The surface this binder covers is one face of a helix and the loops beside it, a mix of exposed hydrophobic side chains and polar groups on a RidA family protein from Paenibacillus. The binder is a 67-residue minibinder of two helices joined by a loop. All structures and binding effects described here, however plausible, are computed predictions and not measurements.

Target sequence: MNIKRQSYGTEEIPFSPFSESDSHLFVSGQGGNDPLTGEINIGDLESQTINTVKNIEIILGQRGLTLKDVVKVNIFLTNRQHYAQFNQIYSLLFPRPYPARTLIYCDLNFDLLVEIDVIAKLKPV

Starting binder: SVEERIAELRRQLAKAQENAAKLKEKVDESEANPDTPDDLRRQKHYRYSSAKQFVRYLEAKIAALEQ

Folding the sequences together gives this model.
């Protein structure tokens, strides 16, 4: 299996925004910062979830992929009480059929309430 | 038209590049100040990295249309 990585060349960030095998693309965890301004809407789960998915779509789009190509989602939430609201937002953002999913609760960097990474299937040639 | 779509993407790209440059300045300021808390410094890098991905995304979309 050949793994290809795309790096933007900074030594302060010891990971790539994504990497790929022959058949799959692996996207690093994304948070809810606005992709244009970099700002995180503190305390706002809806805003952060929308931006997190947007940041994932931005990375997928560099390889011509969309959320329809996602086969696995890993979700990290800071607060158990956010589960119901998160699922409502998620169901509006991800297309059917829904990919396989893992969701856990843990601490996150900065003021993040949610972080998501995905695995997507590369399109056949 | 494809030409109109490319022109719009180039306008967005210019805006995205300007904003990425502003965020790069914030990274440089945080690196130059030894008193910057580690968490804040990492946050500046995170924001800048995300802005660079948006620039790359817009570049990829333009390249796809120009083929």

Each trial mutates the parent sequence, meaning the best design so far, and is compared with it.

Binder Lys61, near the end of the second helix, has no steady contact with the target. Is Lys61→Gln beneficial, detrimental or neutral?

Beneficial, by prediction, and Gln61 enters the parent sequence. The glutamine only grazes target Gly61. A neutral amide may suit that spot better than a positive charge, but so light a contact does not really explain the gain.

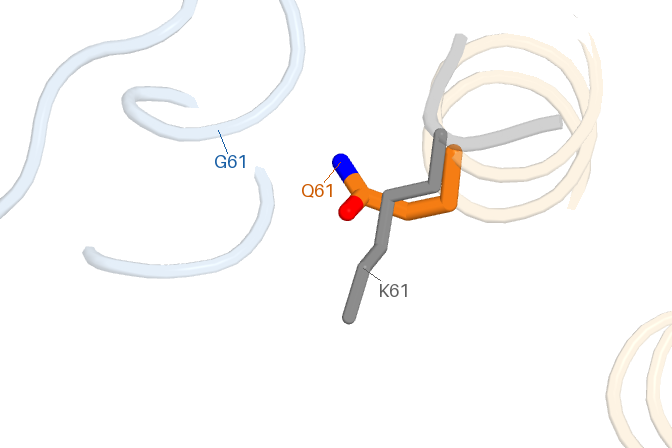
Lys61→Gln beside target Gly61, with the old side chain in gray, the new one in orange and the target in blue. Here and below, any dashes link polar atoms that lie close in one sampled model; the text follows the consensus of the predictions, so the two can differ.

Binder Ser30, in the first helix, makes no lasting contact with the target. How should Ser30→Ala rank against the parent sequence?

About level in predicted binding, so the serine stays. Alanine does not engage the target either, which probably explains why losing the hydroxyl matters little.

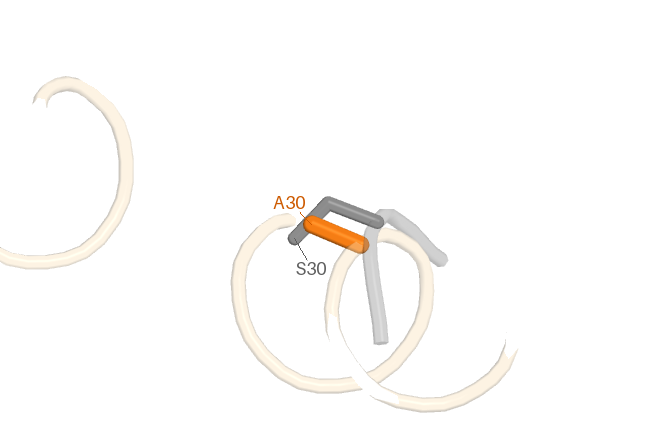
Ser30→Ala, with no target residue close enough to draw.

Binder Lys24, also in the first helix, has no regular partner on the target. Does the Lys24→Arg variant hold on more tightly?

Seemingly not; its modelled grip stays similar, and the lysine is retained. Arginine preserves the positive charge and likewise finds no steady contact.

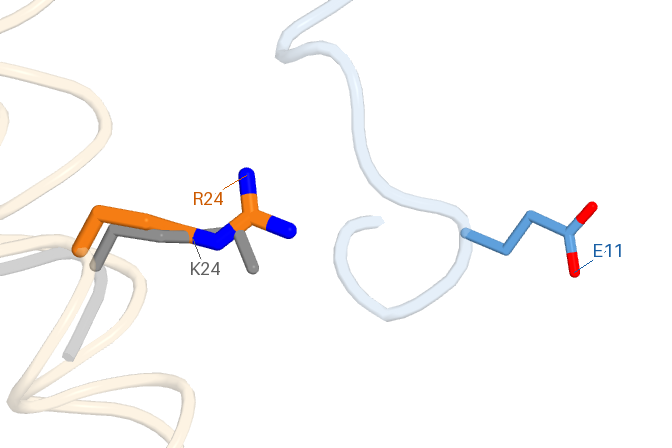
Lys24→Arg, shown with target Glu11.

Binder Arg41, early in the second helix, brushes target Arg5 and Ser7. What does Arg41→Tyr do to affinity?

It raises the predicted affinity and is carried forward. The tyrosine lies against target Arg5, Ser7 and Tyr8 and hydrogen-bonds to the backbone of Tyr8. The likely advantage is a broad ring that fits along this loop with a polar group to anchor it. Removing a positive charge near target Arg5 may also help.

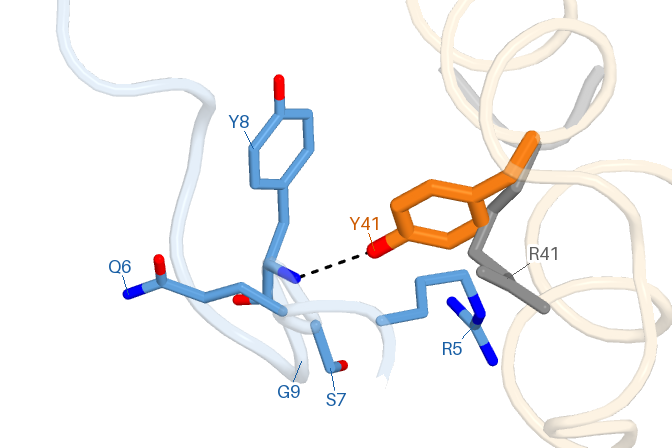
Arg41→Tyr beside the target stretch from Arg5 to Gly9.

Binder Tyr41 now rests along target Arg5, Ser7 and Tyr8, bonded to the backbone there. In the computational model, does Tyr41→Met tighten or loosen the complex?

It loosens the complex greatly, and Tyr41 stays. The variant cannot be placed reliably on the target, so its contacts are unknown. Methionine is hydrophobic but has neither ring nor hydroxyl, which suggests that greasy bulk alone is not enough here.

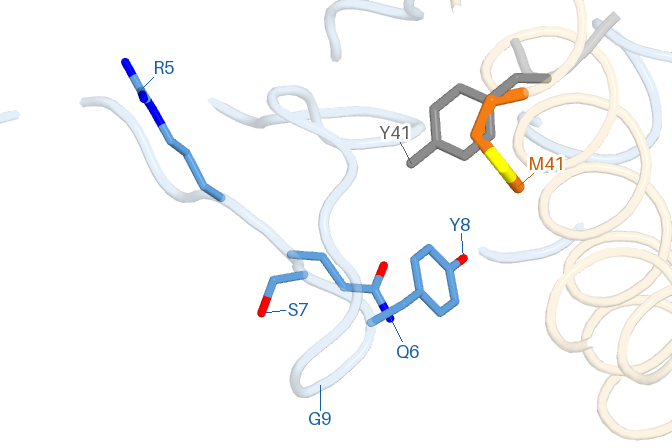
Tyr41→Met, shown with target residues Arg5 through Gly9.

Binder Tyr57, late in the second helix, leans on Ile58 and Gly61 of the target helix. Should I expect Tyr57→Asn to boost binding?

No, expect a steep decline; the parent sequence keeps its tyrosine. No dependable arrangement of the complex emerges. Glycine leaves a flat patch on a helix that a ring can cover, and the small, polar asparagine probably cannot cover both that patch and the neighbouring isoleucine.

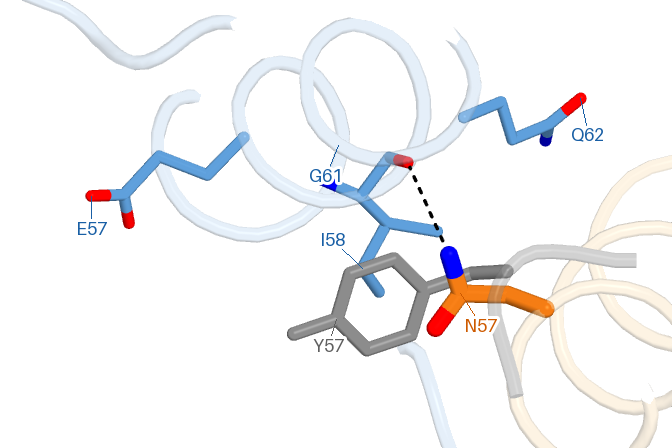
Tyr57→Asn facing target Glu57, Ile58, Gly61 and Gln62.

Binder Ser50, midway along the second helix, hydrogen-bonds to target Asn33. Which word fits Ser50→Leu: beneficial, detrimental or neutral?

Detrimental, and severely so in the prediction, so the mutation is dropped. The model no longer settles on a convincing position for the binder. Leucine cannot make the serine's hydrogen bond, and its branched bulk may crowd a place where the two proteins come close.

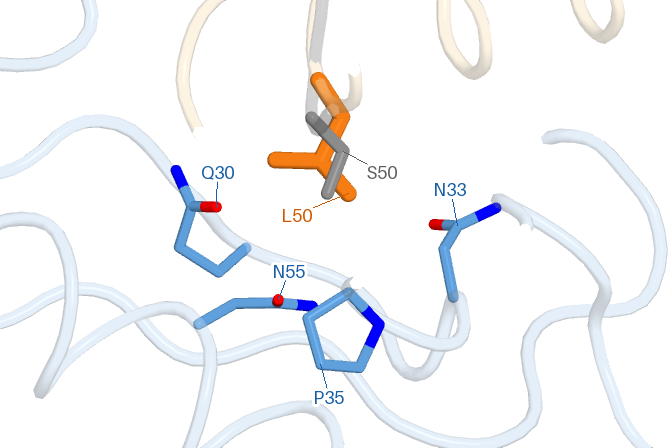
Ser50→Leu among target Gln30, Asn33, Pro35 and Asn55.

Binder Arg42, in the second helix, lies against target Phe110. Where should Arg42→Glu rank relative to the parent sequence?

Above it in predicted binding, and it becomes the new parent sequence. Glutamate keeps the contact with target Phe110 and adds packing and a hydrogen bond with target Tyr8. Elsewhere, binder Lys24 meets target Thr10, binder Asp28 hydrogen-bonds to that threonine, and the backbone of binder Thr36 bonds to target Arg5. A carboxylate is a good acceptor for a tyrosine hydroxyl, and this link may help seat the whole target loop.

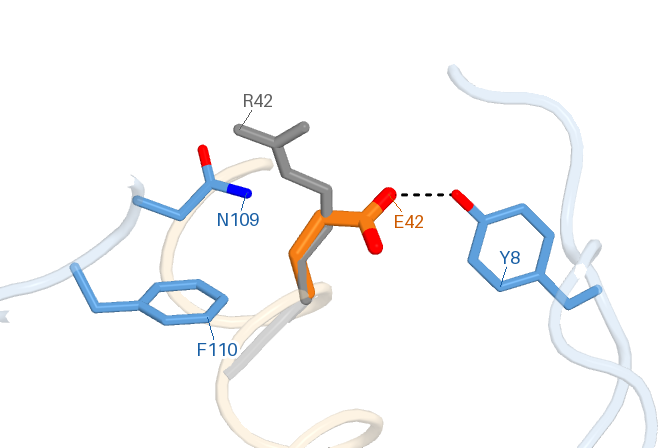
Arg42→Glu with target Tyr8, Asn109 and Phe110.

Binder His45, in the second helix, nestles against target Tyr8, Thr10 and Ile13. Does His45→Asp give a firmer hold on the target?

Seemingly not; the predicted grip is far looser, and His45 remains. The modelled complex is too uncertain to show new contacts. Aspartate is shorter than histidine and negatively charged, so it probably gives up the ring's packing while putting a charge in a partly sheltered site.

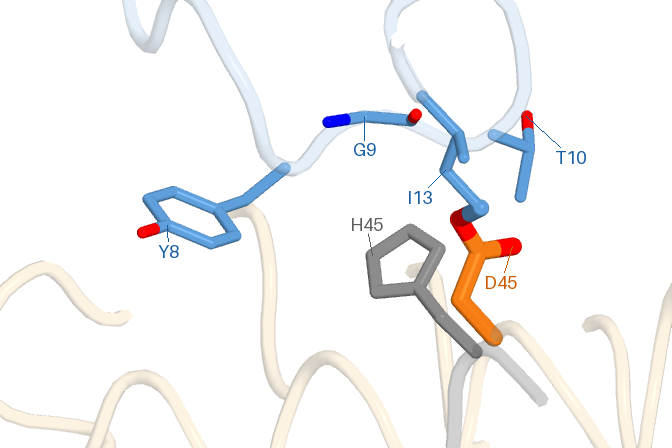
His45→Asp next to target Tyr8, Gly9, Thr10 and Ile13.

Binder Pro37, in the connecting loop, has only glancing contact with target Arg5. How does Pro37→Trp affect affinity?

It lowers the computed affinity and is not kept. Tryptophan spreads over target Arg5, Gln6 and Ser7, its backbone hydrogen-bonds to Arg5, and binder Lys52 gains a salt bridge to target Glu12. However, binder Lys24, Val27 and Asp28 all lose hold of target Thr10. The large ring seems to win local contacts at the cost of shifting the first helix, and the loop may also miss proline's rigidity.

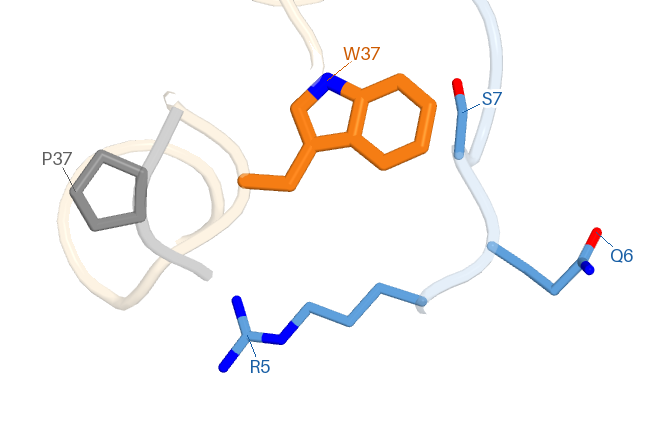
Pro37→Trp by target Arg5, Gln6 and Ser7, with the old binder laid onto the new pose.

Along the binder's second helix, Asp38 and Lys52 form salt bridges with target Arg5 and Glu11 respectively, Ser50 bonds to target Asn33, and Phe54 rests on target Leu36 and Ile58. Does Asp38→Tyr/Ser50→His/Lys52→Asn/Phe54→Val tighten or loosen the modelled complex?

It loosens it greatly, and none of these mutations is kept. Binder Tyr38 hydrogen-bonds to target Tyr8 and His50 meets target Asn55, but Asn52 has no steady partner and Val54 only skims target Pro35 and Ile58. Binder Glu31 moves from target Gly9 to Ser7, and binder Asp28 and Glu42 lose their hydrogen bonds. Lost polar links and thinner hydrophobic packing probably add up, though no single mutation can be blamed.

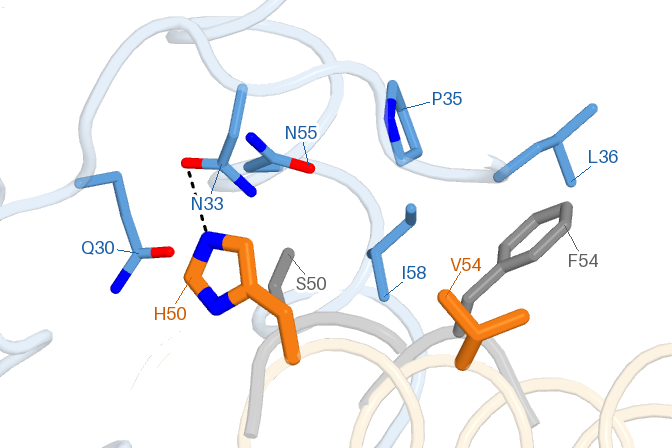
Ser50→His/Phe54→Val with target Gln30, Asn33, Pro35, Leu36, Asn55 and Ile58.

Binder Gln43, in the second helix, sits against target Phe110. Should I expect stronger binding from Gln43→Leu?

Yes, a boost is predicted, and Leu43 joins the parent sequence. Leucine touches the same target residue, so the difference probably lies in the quality of the contact: a hydrocarbon side chain suits a phenyl ring and is cheaper to remove from water than an amide.

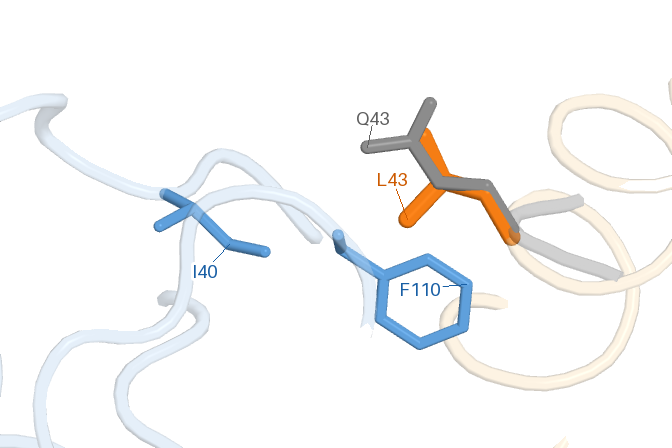
Gln43→Leu near target Ile40 and Phe110.

Binder Glu42 hydrogen-bonds to target Tyr8 and lies against both that ring and target Phe110. Would Glu42→Gly count as beneficial, detrimental or neutral?

Detrimental, according to the model, so Glu42 stays. Glycine loses target Tyr8 and scarcely reaches Phe110, while binder Tyr48 loses its packing with target Glu11. This supports the idea that the glutamate's contacts matter, although glycine may also destabilize the helix.

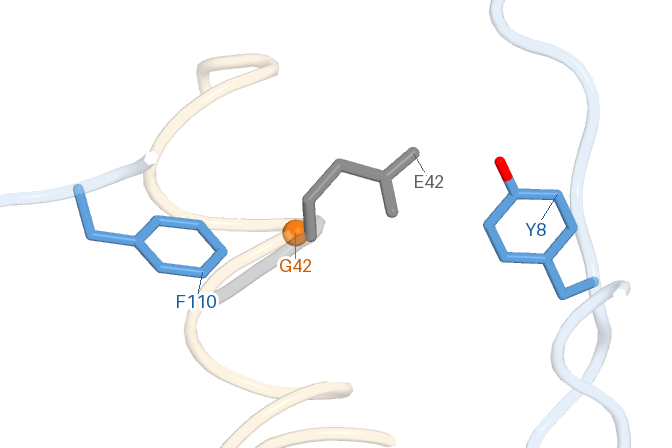
Glu42→Gly with target Tyr8 and Phe110.

In the binder, first-helix Leu23 grazes target Thr37, and loop residue Thr36 bonds through its backbone to target Arg5. In the second helix, Ser49 brushes target Ile13, while Gln53 touches target Pro17 and hydrogen-bonds to target Gln62 through both side chain and backbone. How should Leu23→Lys/Thr36→Ile/Ser49→Gln/Gln53→Asn rank against the parent sequence?

Above it, by prediction, and the whole set is carried forward. Binder Gln49 now rests fully against target Ile13, and Asn53 meets target Ile59 while keeping the backbone bond to Gln62. Binder Lys23 only skims target Leu36 and Thr37, as Ile36 does target Arg5.

Elsewhere, binder Asn19 gains a hydrogen bond to the backbone of target Leu36, and binder Ala60 reaches target Gln62. Binder Lys15, Tyr48 and Phe54 give up packing with target Leu36, Glu11 and Pro35 respectively. The binder may be settling into a better overall fit, but the credit cannot be divided among the mutations.

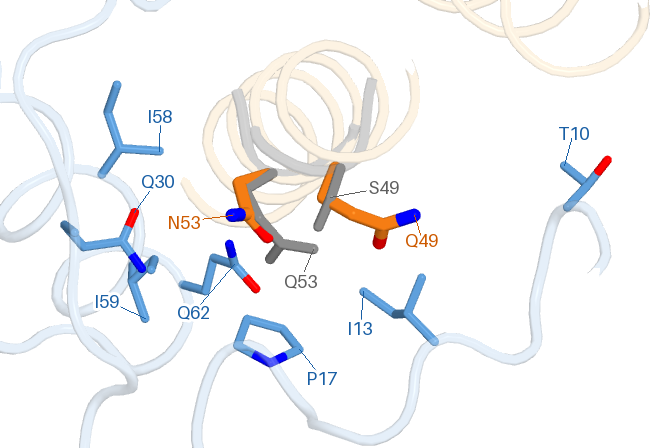
Ser49→Gln/Gln53→Asn amid target residues including Ile13, Pro17, Ile59 and Gln62.

Binder Lys15, in the first helix, no longer has a steady contact with the target. Does the Lys15→Glu variant grip more tightly?

Apparently not; predicted binding is about the same, and the parent sequence is unchanged. Glutamate also stays clear of the target, which is presumably why even a reversal of charge is tolerated.

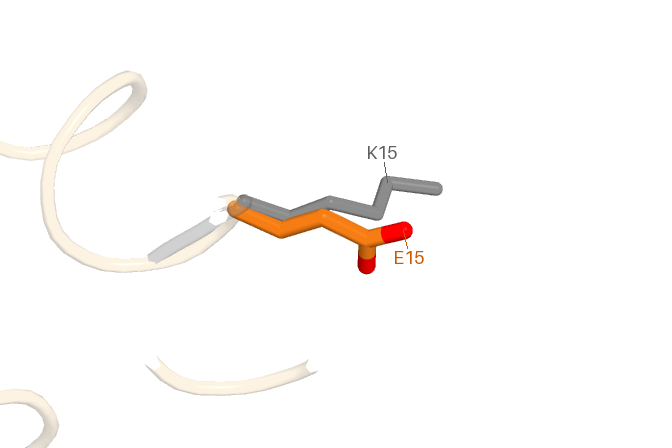
Lys15→Glu, with no target residue near enough to show.

In the binder's second helix, Asp39 grazes target Phe110, Glu42 engages target Tyr8 and Phe110, Gln49 lies on target Ile13, and Tyr57 covers target Ile58 and Gly61. What does Asp39→Leu/Glu42→Gln/Gln49→Val/Tyr57→Thr do to affinity?

It lowers the predicted affinity sharply, and the set is discarded. There is no trustworthy placement from which to read contacts. Losing the ring of binder Tyr57 is a plausible contributor, given the earlier result with asparagine, but this trial cannot separate it from the other mutations.

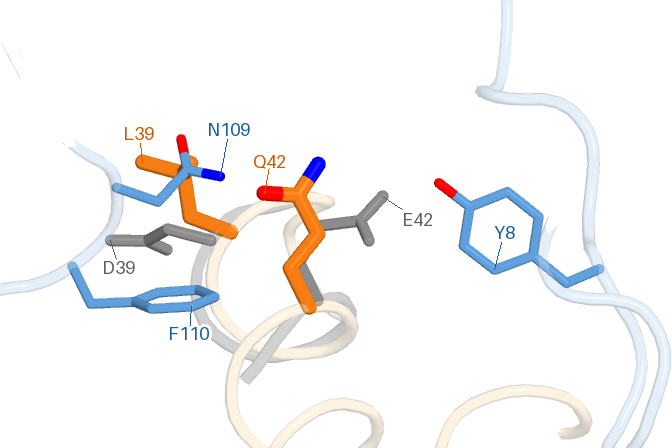
Asp39→Leu/Glu42→Gln near target Tyr8, Asn109 and Phe110, with the variant laid onto the earlier design's pose.

Binder Phe54, in the second helix, spans Leu36 in a target loop and Ile58 in the target helix. In the model, does Phe54→Asn tighten or loosen the complex?

It loosens the complex drastically, so Phe54 is retained. The binder's position becomes uncertain. A short polar amide is probably unable to bridge the hydrophobic side chains that the phenyl ring covers.

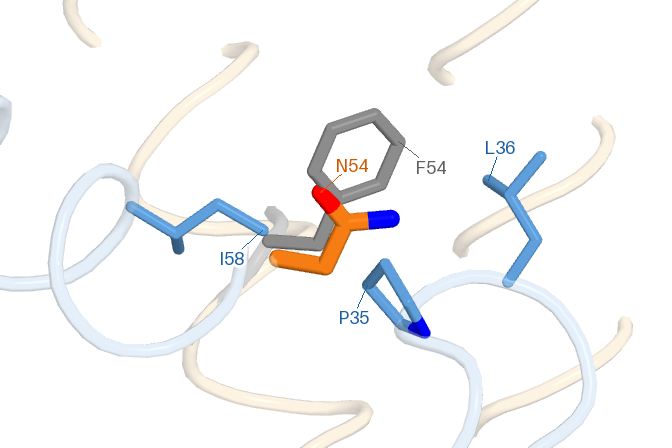
Phe54→Asn beside target Pro35, Leu36 and Ile58.

Which design comes out best overall?

It is the one carrying Leu23→Lys/Thr36→Ile/Arg41→Tyr/Arg42→Glu/Gln43→Leu/Ser49→Gln/Gln53→Asn/Lys61→Gln. Its predicted binding is far better than that of the starting binder, and its interface is modelled with confidence.

Final binder: SVEERIAELRRQLAKAQENAAKKKEKVDESEANPDIPDDLYELKHYRYQSAKNFVRYLEAQIAALEQ

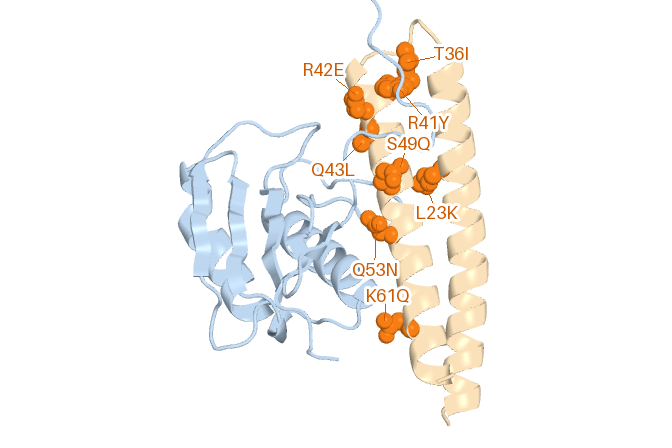
The whole final complex, with the target pale blue, the binder pale orange and the side chains that differ from the start as orange spheres.

What does this target want from a binder?

The predictions favor a long helix with rings at several anchor points. Binder Tyr41 and His45 fit the target loop running from Arg5 to Ile13, while binder Phe54 and Tyr57 cover target Leu36, Ile58 and Gly61. Around target Tyr8 and Phe110, the preferred binder residues are a hydrogen-bonding glutamate at 42 and a hydrophobic leucine at 43. Binder position 50 does best with a small polar serine facing target Asn33.

Other contacts support this core in the final model, though their separate worth is untested. Binder Tyr46 bonds to target Gly31 and Asn33, and binder Asp35, Asp38, Arg47 and Lys52 form salt bridges with target Lys4, Arg5, Glu39 and Glu11 respectively. At the edge, glutamine is favored over lysine at binder position 61, where it ends up bonded to the backbone of target Gly61.

The predictions argue against replacing the anchoring rings with smaller or more flexible side chains, putting bulk at binder position 50, removing the side chain at 42, or adding a large loop residue at the expense of the first helix's hold on target Thr10. Mutations that touch the target neither before nor after leave predicted binding about where it is.